# Editing a minibinder against a bacterial cytochrome c

The binder covers a mixed surface of helices and loops on cytochrome c from a Deltaproteobacteria bacterium. Alanine, valine and leucine side chains offer nonpolar patches there, interspersed with acidic and basic residues.

Target sequence: MRKLRMIAAAVLVSGVAGAANAGRPDPLAGEALAKVECAACHGLDGISLVAAYPNLRGQKVKYIIQQLENFRSGERKSPELMNPVASRLSDDDIKNLAAFFSGLGQEEQKANAQ

Starting minibinder, 88 residues: QNYNIFMSLSPDPKHRRLMGEALLQQIQAFAKKYSDLKEFTDDKKNLIKSFKKLVKNPDATKKDLLDFLDKYSDLRKKVLAERKKEEQ

Computed backbone of the complex, before any changes:
Amino acid sequence: MRKLRMIAAAVLVSGVAGAANAGRPDPLAGEALAKVECAACHGLDGISLVAAYPNLRGQKVKYIIQQLENFRSGERKSPELMNPVASRLSDDDIKNLAAFFSGLGQEEQKANAQ
Amino acid sequence: QNYNIFMSLSPDPKHRRLMGEALLQQIQAFAKKYSDLKEFTDDKKNLIKSFKKLVKNPDATKKDLLDFLDKYSDLRKKVLAERKKEEQ
Repeated sequence: MRKLRMIAAAVLVSGVAGAANAGRPDPLAGEALAKVECAACHGLDGISLVAAYPNLRGQKVKYIIQQLENFRSGERKSPELMNPVASRLSDDDIKNLAAFFSGLGQEEQKANAQ
Repeated sequence: QNYNIFMSLSPDPKHRRLMGEALLQQIQAFAKKYSDLKEFTDDKKNLIKSFKKLVKNPDATKKDLLDFLDKYSDLRKKVLAERKKEEQ
């Protein structure tokens, strides 16, 4: 039972390794979540055909993150749609969704940049 | 409308109704936008009928919703691929 407290120093080293895994975007996890939470309004391909709901296909990562955070906090108002949706999202969920939608249509984006 | 297919996503009946109405609007807009692609007319009609039945089904599950969304996504991919061939 004695000296398990010394393991805390080794955990700091392990914590650095864990931090290297934390925060990495996972667009496959984002796709799975988007199918359930987002696709009904925004399209799984990120294209909305209804004017009330914006396209998300190829939108910038930082913009998606900021808007989902703003909806989650209530700073951006959508009390019947986006505020309830965003209120259930973790920080990792937001990063994964941003990675998924921003990556859609990459071939189109590269062609247009040339 | 029952909208039980959205129960696992929202306990709020108003939110479930808004989600169902939004998805129906998307499918109808899709069918209208690509109505000139006649080879998909029956597929688009059947998709709309299937969704309307699904939202009325009191026993509908999250799996039923996901299966429907897969069908819609697959049809949407086929239609967009055909449109892209015509534009080349």

Every structure here, and every gain, loss or neutral effect, is a computational estimate rather than a measurement.

At the start, binder helix 1 runs across target Ala40, Leu49, Tyr53 and Leu81. Helix 3 reaches target Lys35, Val36 and Asp45, while a loop near the binder's N-terminus meets target Arg88. A script chooses the edits, and each round applies them to the best design so far. All edits are in the binder.

## Round 1: p.Lys44Met and p.Ser73Asp

Computationally, the binder carrying p.Lys44Met and p.Ser73Asp binds more favorably than the starting design. Position 44, in helix 2, has no lasting target contact before or after. In helix 3, Ser73 also lacks a partner, but Asp73 rests against target Leu44.

Binder Tyr72 now meets that leucine too, and binder Ala22 gains target Cys41. In exchange, binder Lys62 and Leu66 lose their packing against target Val36 and Lys35, and binder Arg76 loses its hydrogen bond to the target Ile47 backbone. Helix 3 may be settling toward target Leu44, though neither edit can be credited alone. Both are carried forward.

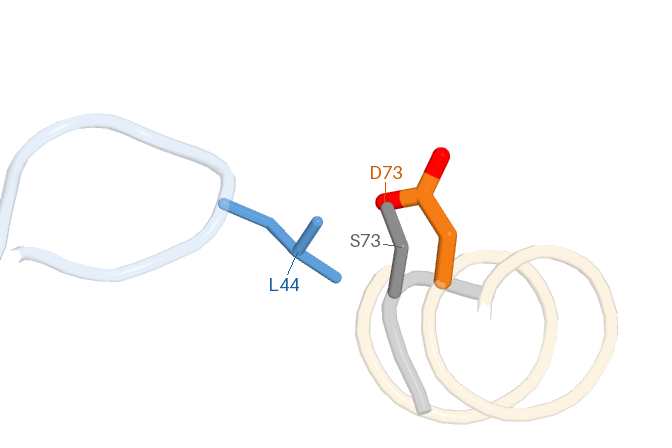
The p.Ser73Asp edit beside target Leu44, with the old side chain gray, the new one orange and the target blue. Dashes in these pictures mark polar contacts in a single prediction; some don't hold up in repeat predictions, and the text doesn't count them.

## Round 2: p.Ala22Asp and p.Lys84Gln

Together, p.Ala22Asp and p.Lys84Gln are predicted to make a far looser binder than the best design so far. Ala22, in helix 1, fits against target Cys41 and Tyr53, whereas Lys84, in helix 3, has no regular partner. The variant cannot be placed reliably on the target. Burying a carboxylate where a methyl group sits is the likelier cause, although the edits are not separated. Neither is kept.

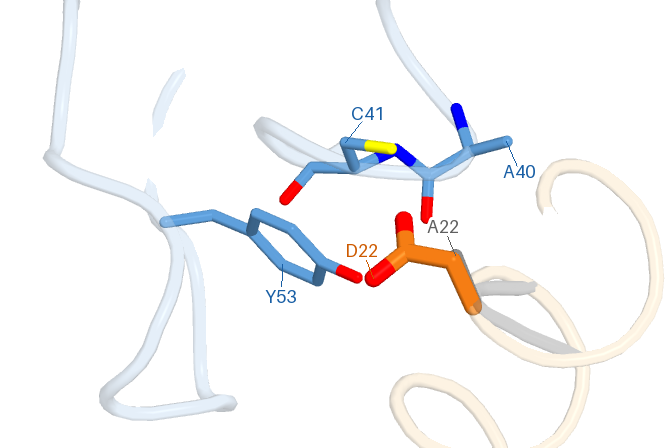
The p.Ala22Asp edit overlaid on the earlier pose, with target Ala40, Cys41 and Tyr53.

## Round 3: p.His15Val and p.Ala29Tyr

If the binder acquires p.His15Val and p.Ala29Tyr, the complex is expected to be less stable. Both lie in helix 1. His15 grazes target Glu80, Leu81, Pro84, Val85 and Arg88, while Val15 settles on Pro84. Tyr29 keeps the alanine's contact with target Leu49 and adds target Val50.

Packing also appears elsewhere, against target Lys35, Val36 and Glu37, so the contacts do not readily explain the decline. Both edits are dropped.

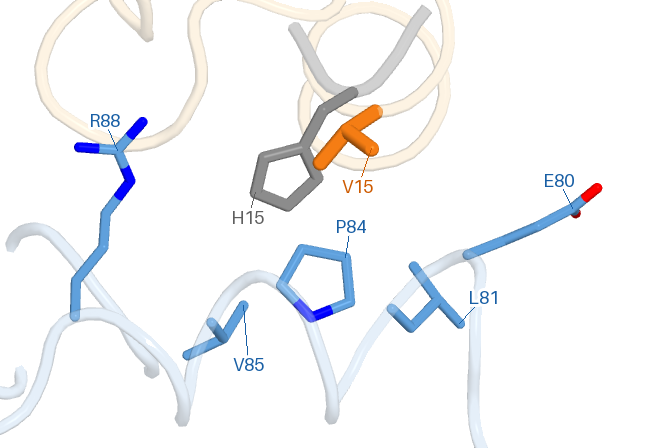
The p.His15Val edit with target Glu80, Leu81, Pro84, Val85 and Arg88.

## Round 4: p.Glu86Gln

All told, the p.Glu86Gln variant is predicted to bind about as well as the best design so far. Neither side chain engages the target from this spot near the end of helix 3, which probably explains why removing the charge matters so little. Glu86 stays.

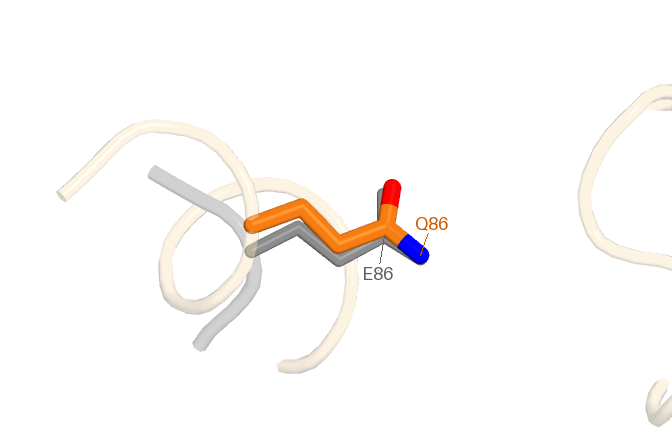
The p.Glu86Gln edit, with no target residue near enough to draw.

## Round 5: p.Met19Leu and p.Leu37Tyr

With p.Met19Leu and p.Leu37Tyr, computed binding is less favorable. Met19, in helix 1, brushes target Val36 and Ala40, and Leu19 retains only the light touch on Ala40. Binder position 37, in a loop, holds no contact as either leucine or tyrosine. Branched leucine may fit less well than flexible methionine, but so small a contact change cannot settle which edit is responsible. Neither is retained.

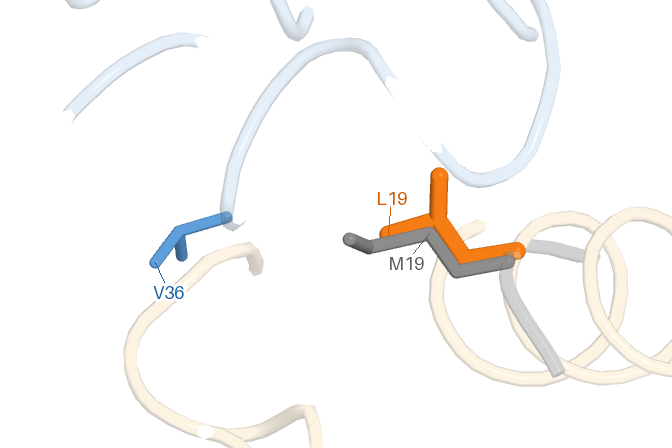
The p.Met19Leu edit next to target Val36.

## Round 6: p.Met19Lys

In the model, p.Met19Lys likely makes a tighter binder than the best design so far. Where methionine only skims the surface, lysine forms a salt bridge with target Glu37. It is similarly long and flexible, but ends in a positive charge. That charge also lies near target Arg88, a repulsion that the new pairing apparently outweighs. The edit is carried forward.

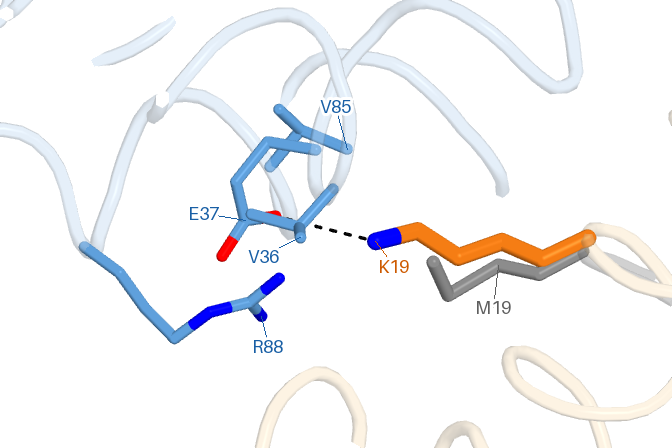
The p.Met19Lys edit among target Val36, Glu37, Val85 and Arg88.

## Round 7: p.Asp70Leu

Should the binder acquire p.Asp70Leu, the predicted complex becomes far less stable. Asp70, in helix 3, forms a salt bridge with target Lys35, and with leucine there no dependable binding arrangement emerges. Leucine has a similar branched shape but no charge, suggesting that the ion pair helps hold this helix on the target. Asp70 stays.

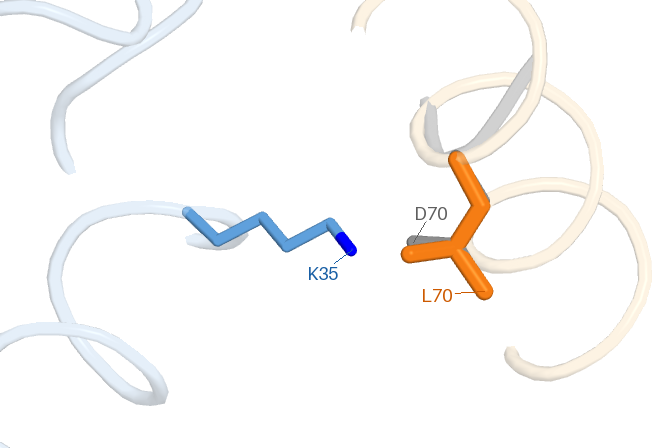
The p.Asp70Leu edit laid onto the earlier pose, beside target Lys35.

## Round 8: p.Leu9Ser

Overall, the p.Leu9Ser variant is computed to bind more strongly. In the N-terminal loop, Leu9 lies against target Val36, whereas Ser9 lies against target Glu37. The backbone hydrogen bond to target Arg88 survives, although binder Leu66 loses a contact with target Val36. A small polar side chain may suit these charged neighbors better than a bulky hydrophobic one. The edit is carried forward.

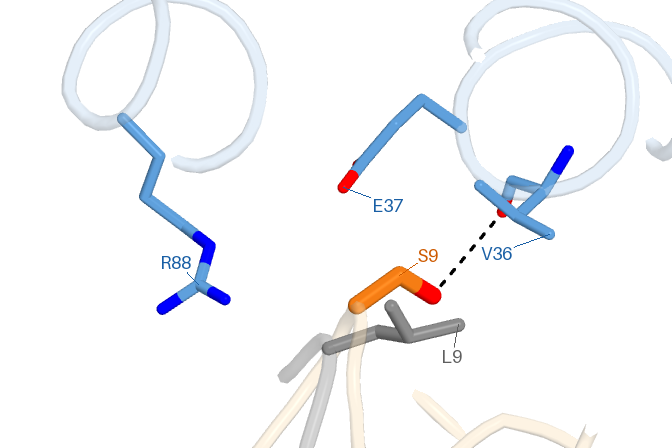
The p.Leu9Ser edit with target Val36, Glu37 and Arg88.

## Round 9: p.Glu87Gln

Computationally, the binder carrying p.Glu87Gln binds comparably to the best design so far. Position 87, at the tip of helix 3, has no persistent target contact in either form. As at neighboring Glu86, the charge seems to contribute little. The edit is not kept.

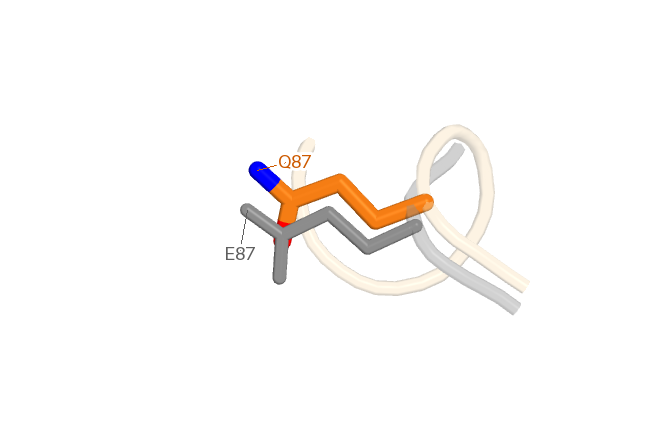
The p.Glu87Gln edit, with no target residue within drawing range.

## Round 10: p.Asn4Glu

The p.Asn4Glu edit is predicted to loosen binding. Neither residue at this loop position stays in touch with the target. Elsewhere, binder His15 gains a hydrogen bond to the backbone of target Leu81, so the contacts leave the loss unexplained. Asn4 stays.

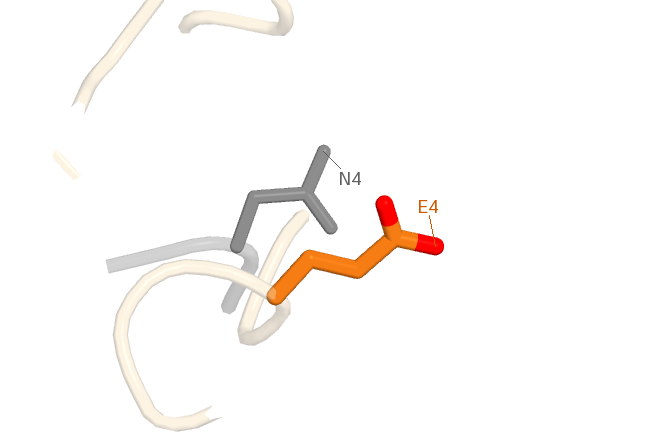
The p.Asn4Glu edit, with no target residue close enough to show.

## Round 11: p.Leu66Ile

Assuming the binder acquires p.Leu66Ile, the modelled complex is about as stable as before. In helix 3, Leu66 leans on target Lys35, while Ile66 leans on the adjacent Val36. The isomers appear to trade one nonpolar contact for another of similar worth. Leu66 is retained.

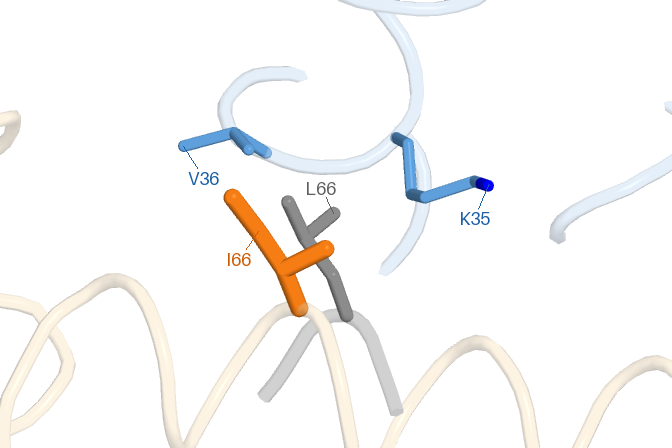
The p.Leu66Ile edit beside target Lys35 and Val36.

## Round 12: p.Leu69His

On balance, the p.Leu69His variant shows much the same predicted binding as the best design so far. Leu69, in helix 3, touches target Lys35 and Leu44. Histidine keeps the Lys35 contact, hydrogen-bonds to that residue's backbone and exchanges Leu44 for target Ala39.

Binder Ser9 gains target Val36, but binder Tyr72 and Arg76 lose their packing against target Leu44 and Asp45, respectively. Gains and losses plausibly cancel, and the edit is not adopted.

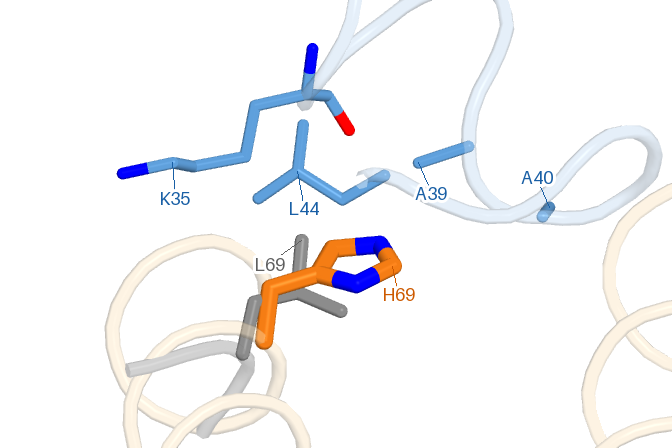
The p.Leu69His edit with target Lys35, Ala39, Ala40 and Leu44.

## Round 13: p.Gln26Glu

The binder carrying p.Gln26Glu is computed to bind far less favorably. From helix 1, Gln26 hydrogen-bonds to target Ser48 and to the backbone of target Cys41 and Leu49, while resting against target Val50. The variant's position on the target is uncertain.

Glutamate has nearly the same shape, but its charged side chain cannot donate hydrogen bonds. It probably breaks this network and is also costly to strip of water. Gln26 stays.

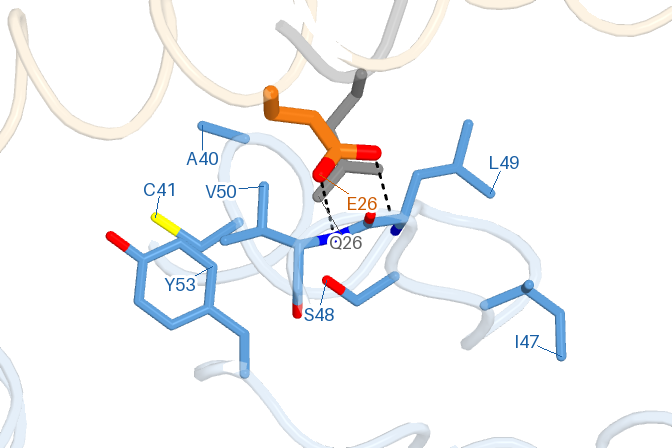
The p.Gln26Glu edit superimposed on the earlier pose, with target residues including Cys41, Ser48, Leu49 and Val50.

## Round 14: p.Leu23Ile and p.Lys84Glu

Combining p.Leu23Ile and p.Lys84Glu makes a much looser binder in the prediction. Leu23, in helix 1, nestles against target Ala40, and their backbones share a hydrogen bond. Binder Lys84 lies outside the interface. The variant yields no trustworthy pose.

Isoleucine branches closer to the backbone and may disturb that close approach, but the charge reversal at position 84 could also contribute. Both edits are discarded.

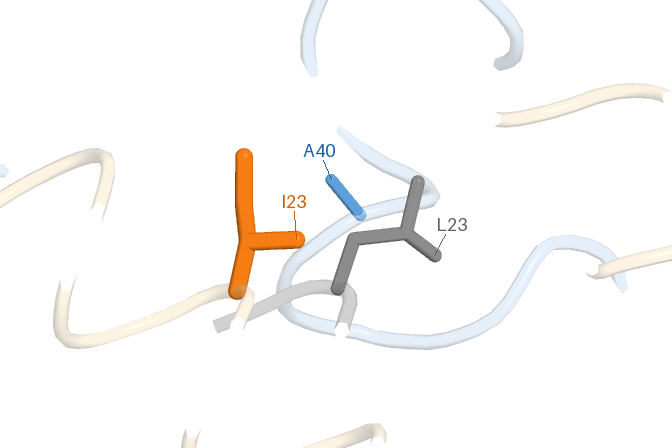
The p.Leu23Ile edit next to target Ala40.

## Round 15: p.Arg76Trp

With p.Arg76Trp in the binder, the complex is expected to be less stable. Arg76, in helix 3, lies against target Asp45 and forms a salt bridge with it. Tryptophan still touches and hydrogen-bonds to that aspartate, and spreads onto target Ile47 and Leu49. The broader packing apparently does not repay the lost charge pairing. The edit is dropped.

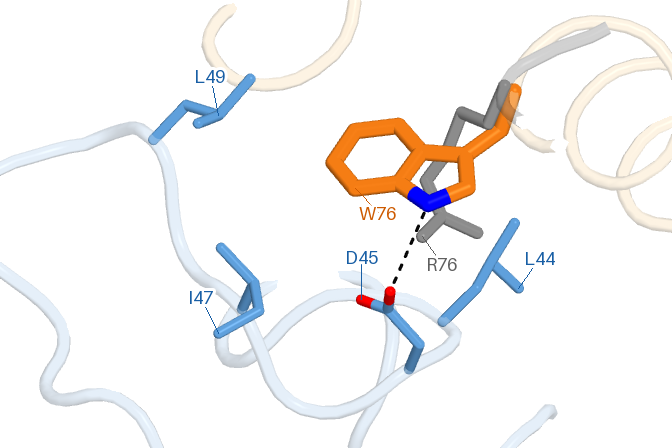
The p.Arg76Trp edit with target Leu44, Asp45, Ile47 and Leu49.

## Round 16: p.Leu23Phe and p.Tyr72Asn

All told, the variant with p.Leu23Phe and p.Tyr72Asn is predicted to bind far more weakly. Beforehand, Leu23 sits on target Ala40, and Tyr72, in helix 3, covers target Leu44. Afterward, the binder has no convincing placement. Phenylalanine may crowd the alanine, and asparagine may be too short and polar to cover the leucine. Either or both could be responsible, and neither is kept.

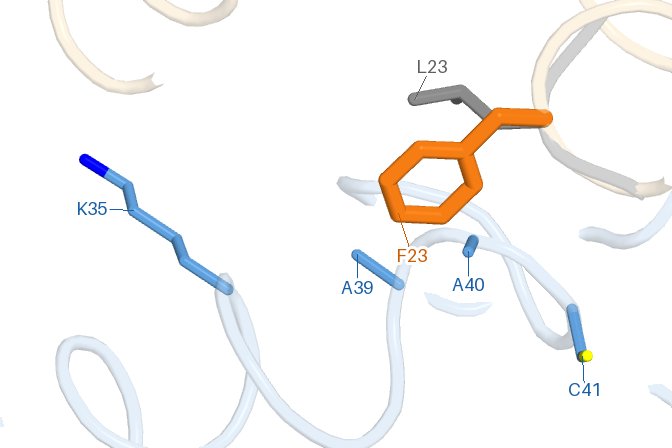
The p.Leu23Phe edit overlaid on the earlier pose, with target Lys35, Ala39, Ala40 and Cys41.

## Round 17: p.Arg76Glu

Computationally, the binder carrying p.Arg76Glu binds far less favorably than the best design so far. The salt bridge to target Asp45 disappears, Glu76 finds no stable partner, and binder Asp73 loses target Leu44. Repulsion from target Asp45 may push this part of helix 3 away. That would fit the order at this position: positive arginine, then neutral tryptophan, then negative glutamate. Arg76 stays.

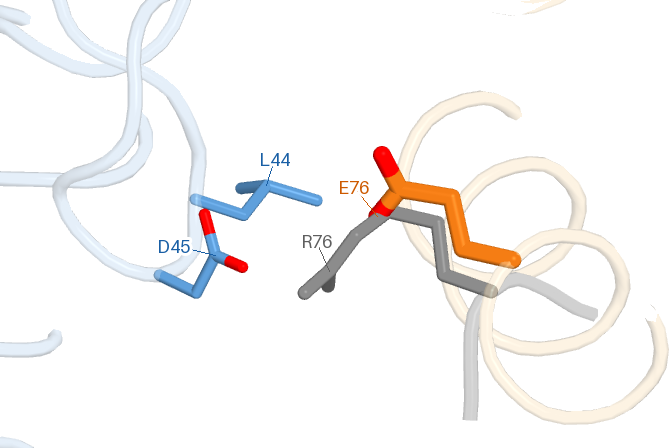
The p.Arg76Glu edit with target Leu44 and Asp45.

## The resulting design

The best design overall comes from round 8 and carries p.Leu9Ser, p.Met19Lys, p.Lys44Met and p.Ser73Asp. Its predicted binding is far better than that of the starting design, and its interface is modelled with confidence.

Final sequence: QNYNIFMSSSPDPKHRRLKGEALLQQIQAFAKKYSDLKEFTDDMKNLIKSFKKLVKNPDATKKDLLDFLDKYDDLRKKVLAERKKEEQ

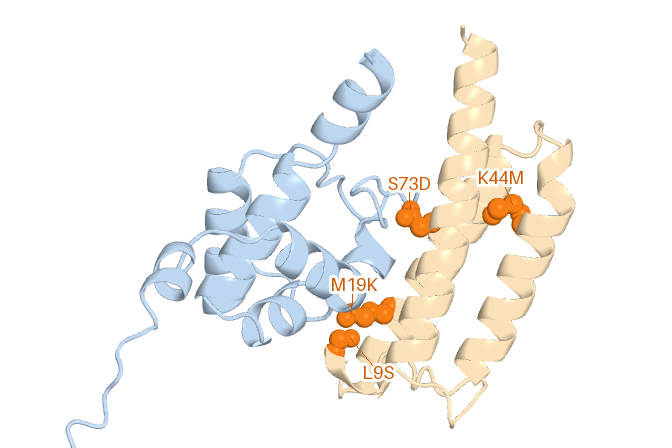
The whole final complex, with the target pale blue, the binder pale orange and side chains that differ from the start as orange spheres.

## What this target wants from a binder

Along binder helix 1, the predictions favor a close fit: small Ala22 against target Cys41 and Tyr53, Leu23 against target Ala40, and a neutral amide, Gln26, bonding to target Cys41, Ser48 and Leu49. The evidence for positions 22 and 23 comes only from paired edits.

Around that center they favor complementary charges, with binder Lys19 facing target Glu37, binder Asp70 facing target Lys35, and binder Arg76 facing target Asp45. Small, polar serine is preferred to leucine at binder position 9, whose backbone holds target Arg88. Binder Leu69, Tyr72 and Asp73 cover target Leu44, although any benefit of Asp73 cannot be separated from that of binder Met44. The binder tolerates isoleucine at 66, histidine at 69 and glutamine at 86 or 87, without clear gain.

The predictions argue against acidic side chains at binder positions 26 and 76, and probably 22, and against replacing the salt bridges at 70 and 76 with hydrophobic bulk. They also suggest caution with beta-branched or aromatic residues at 23.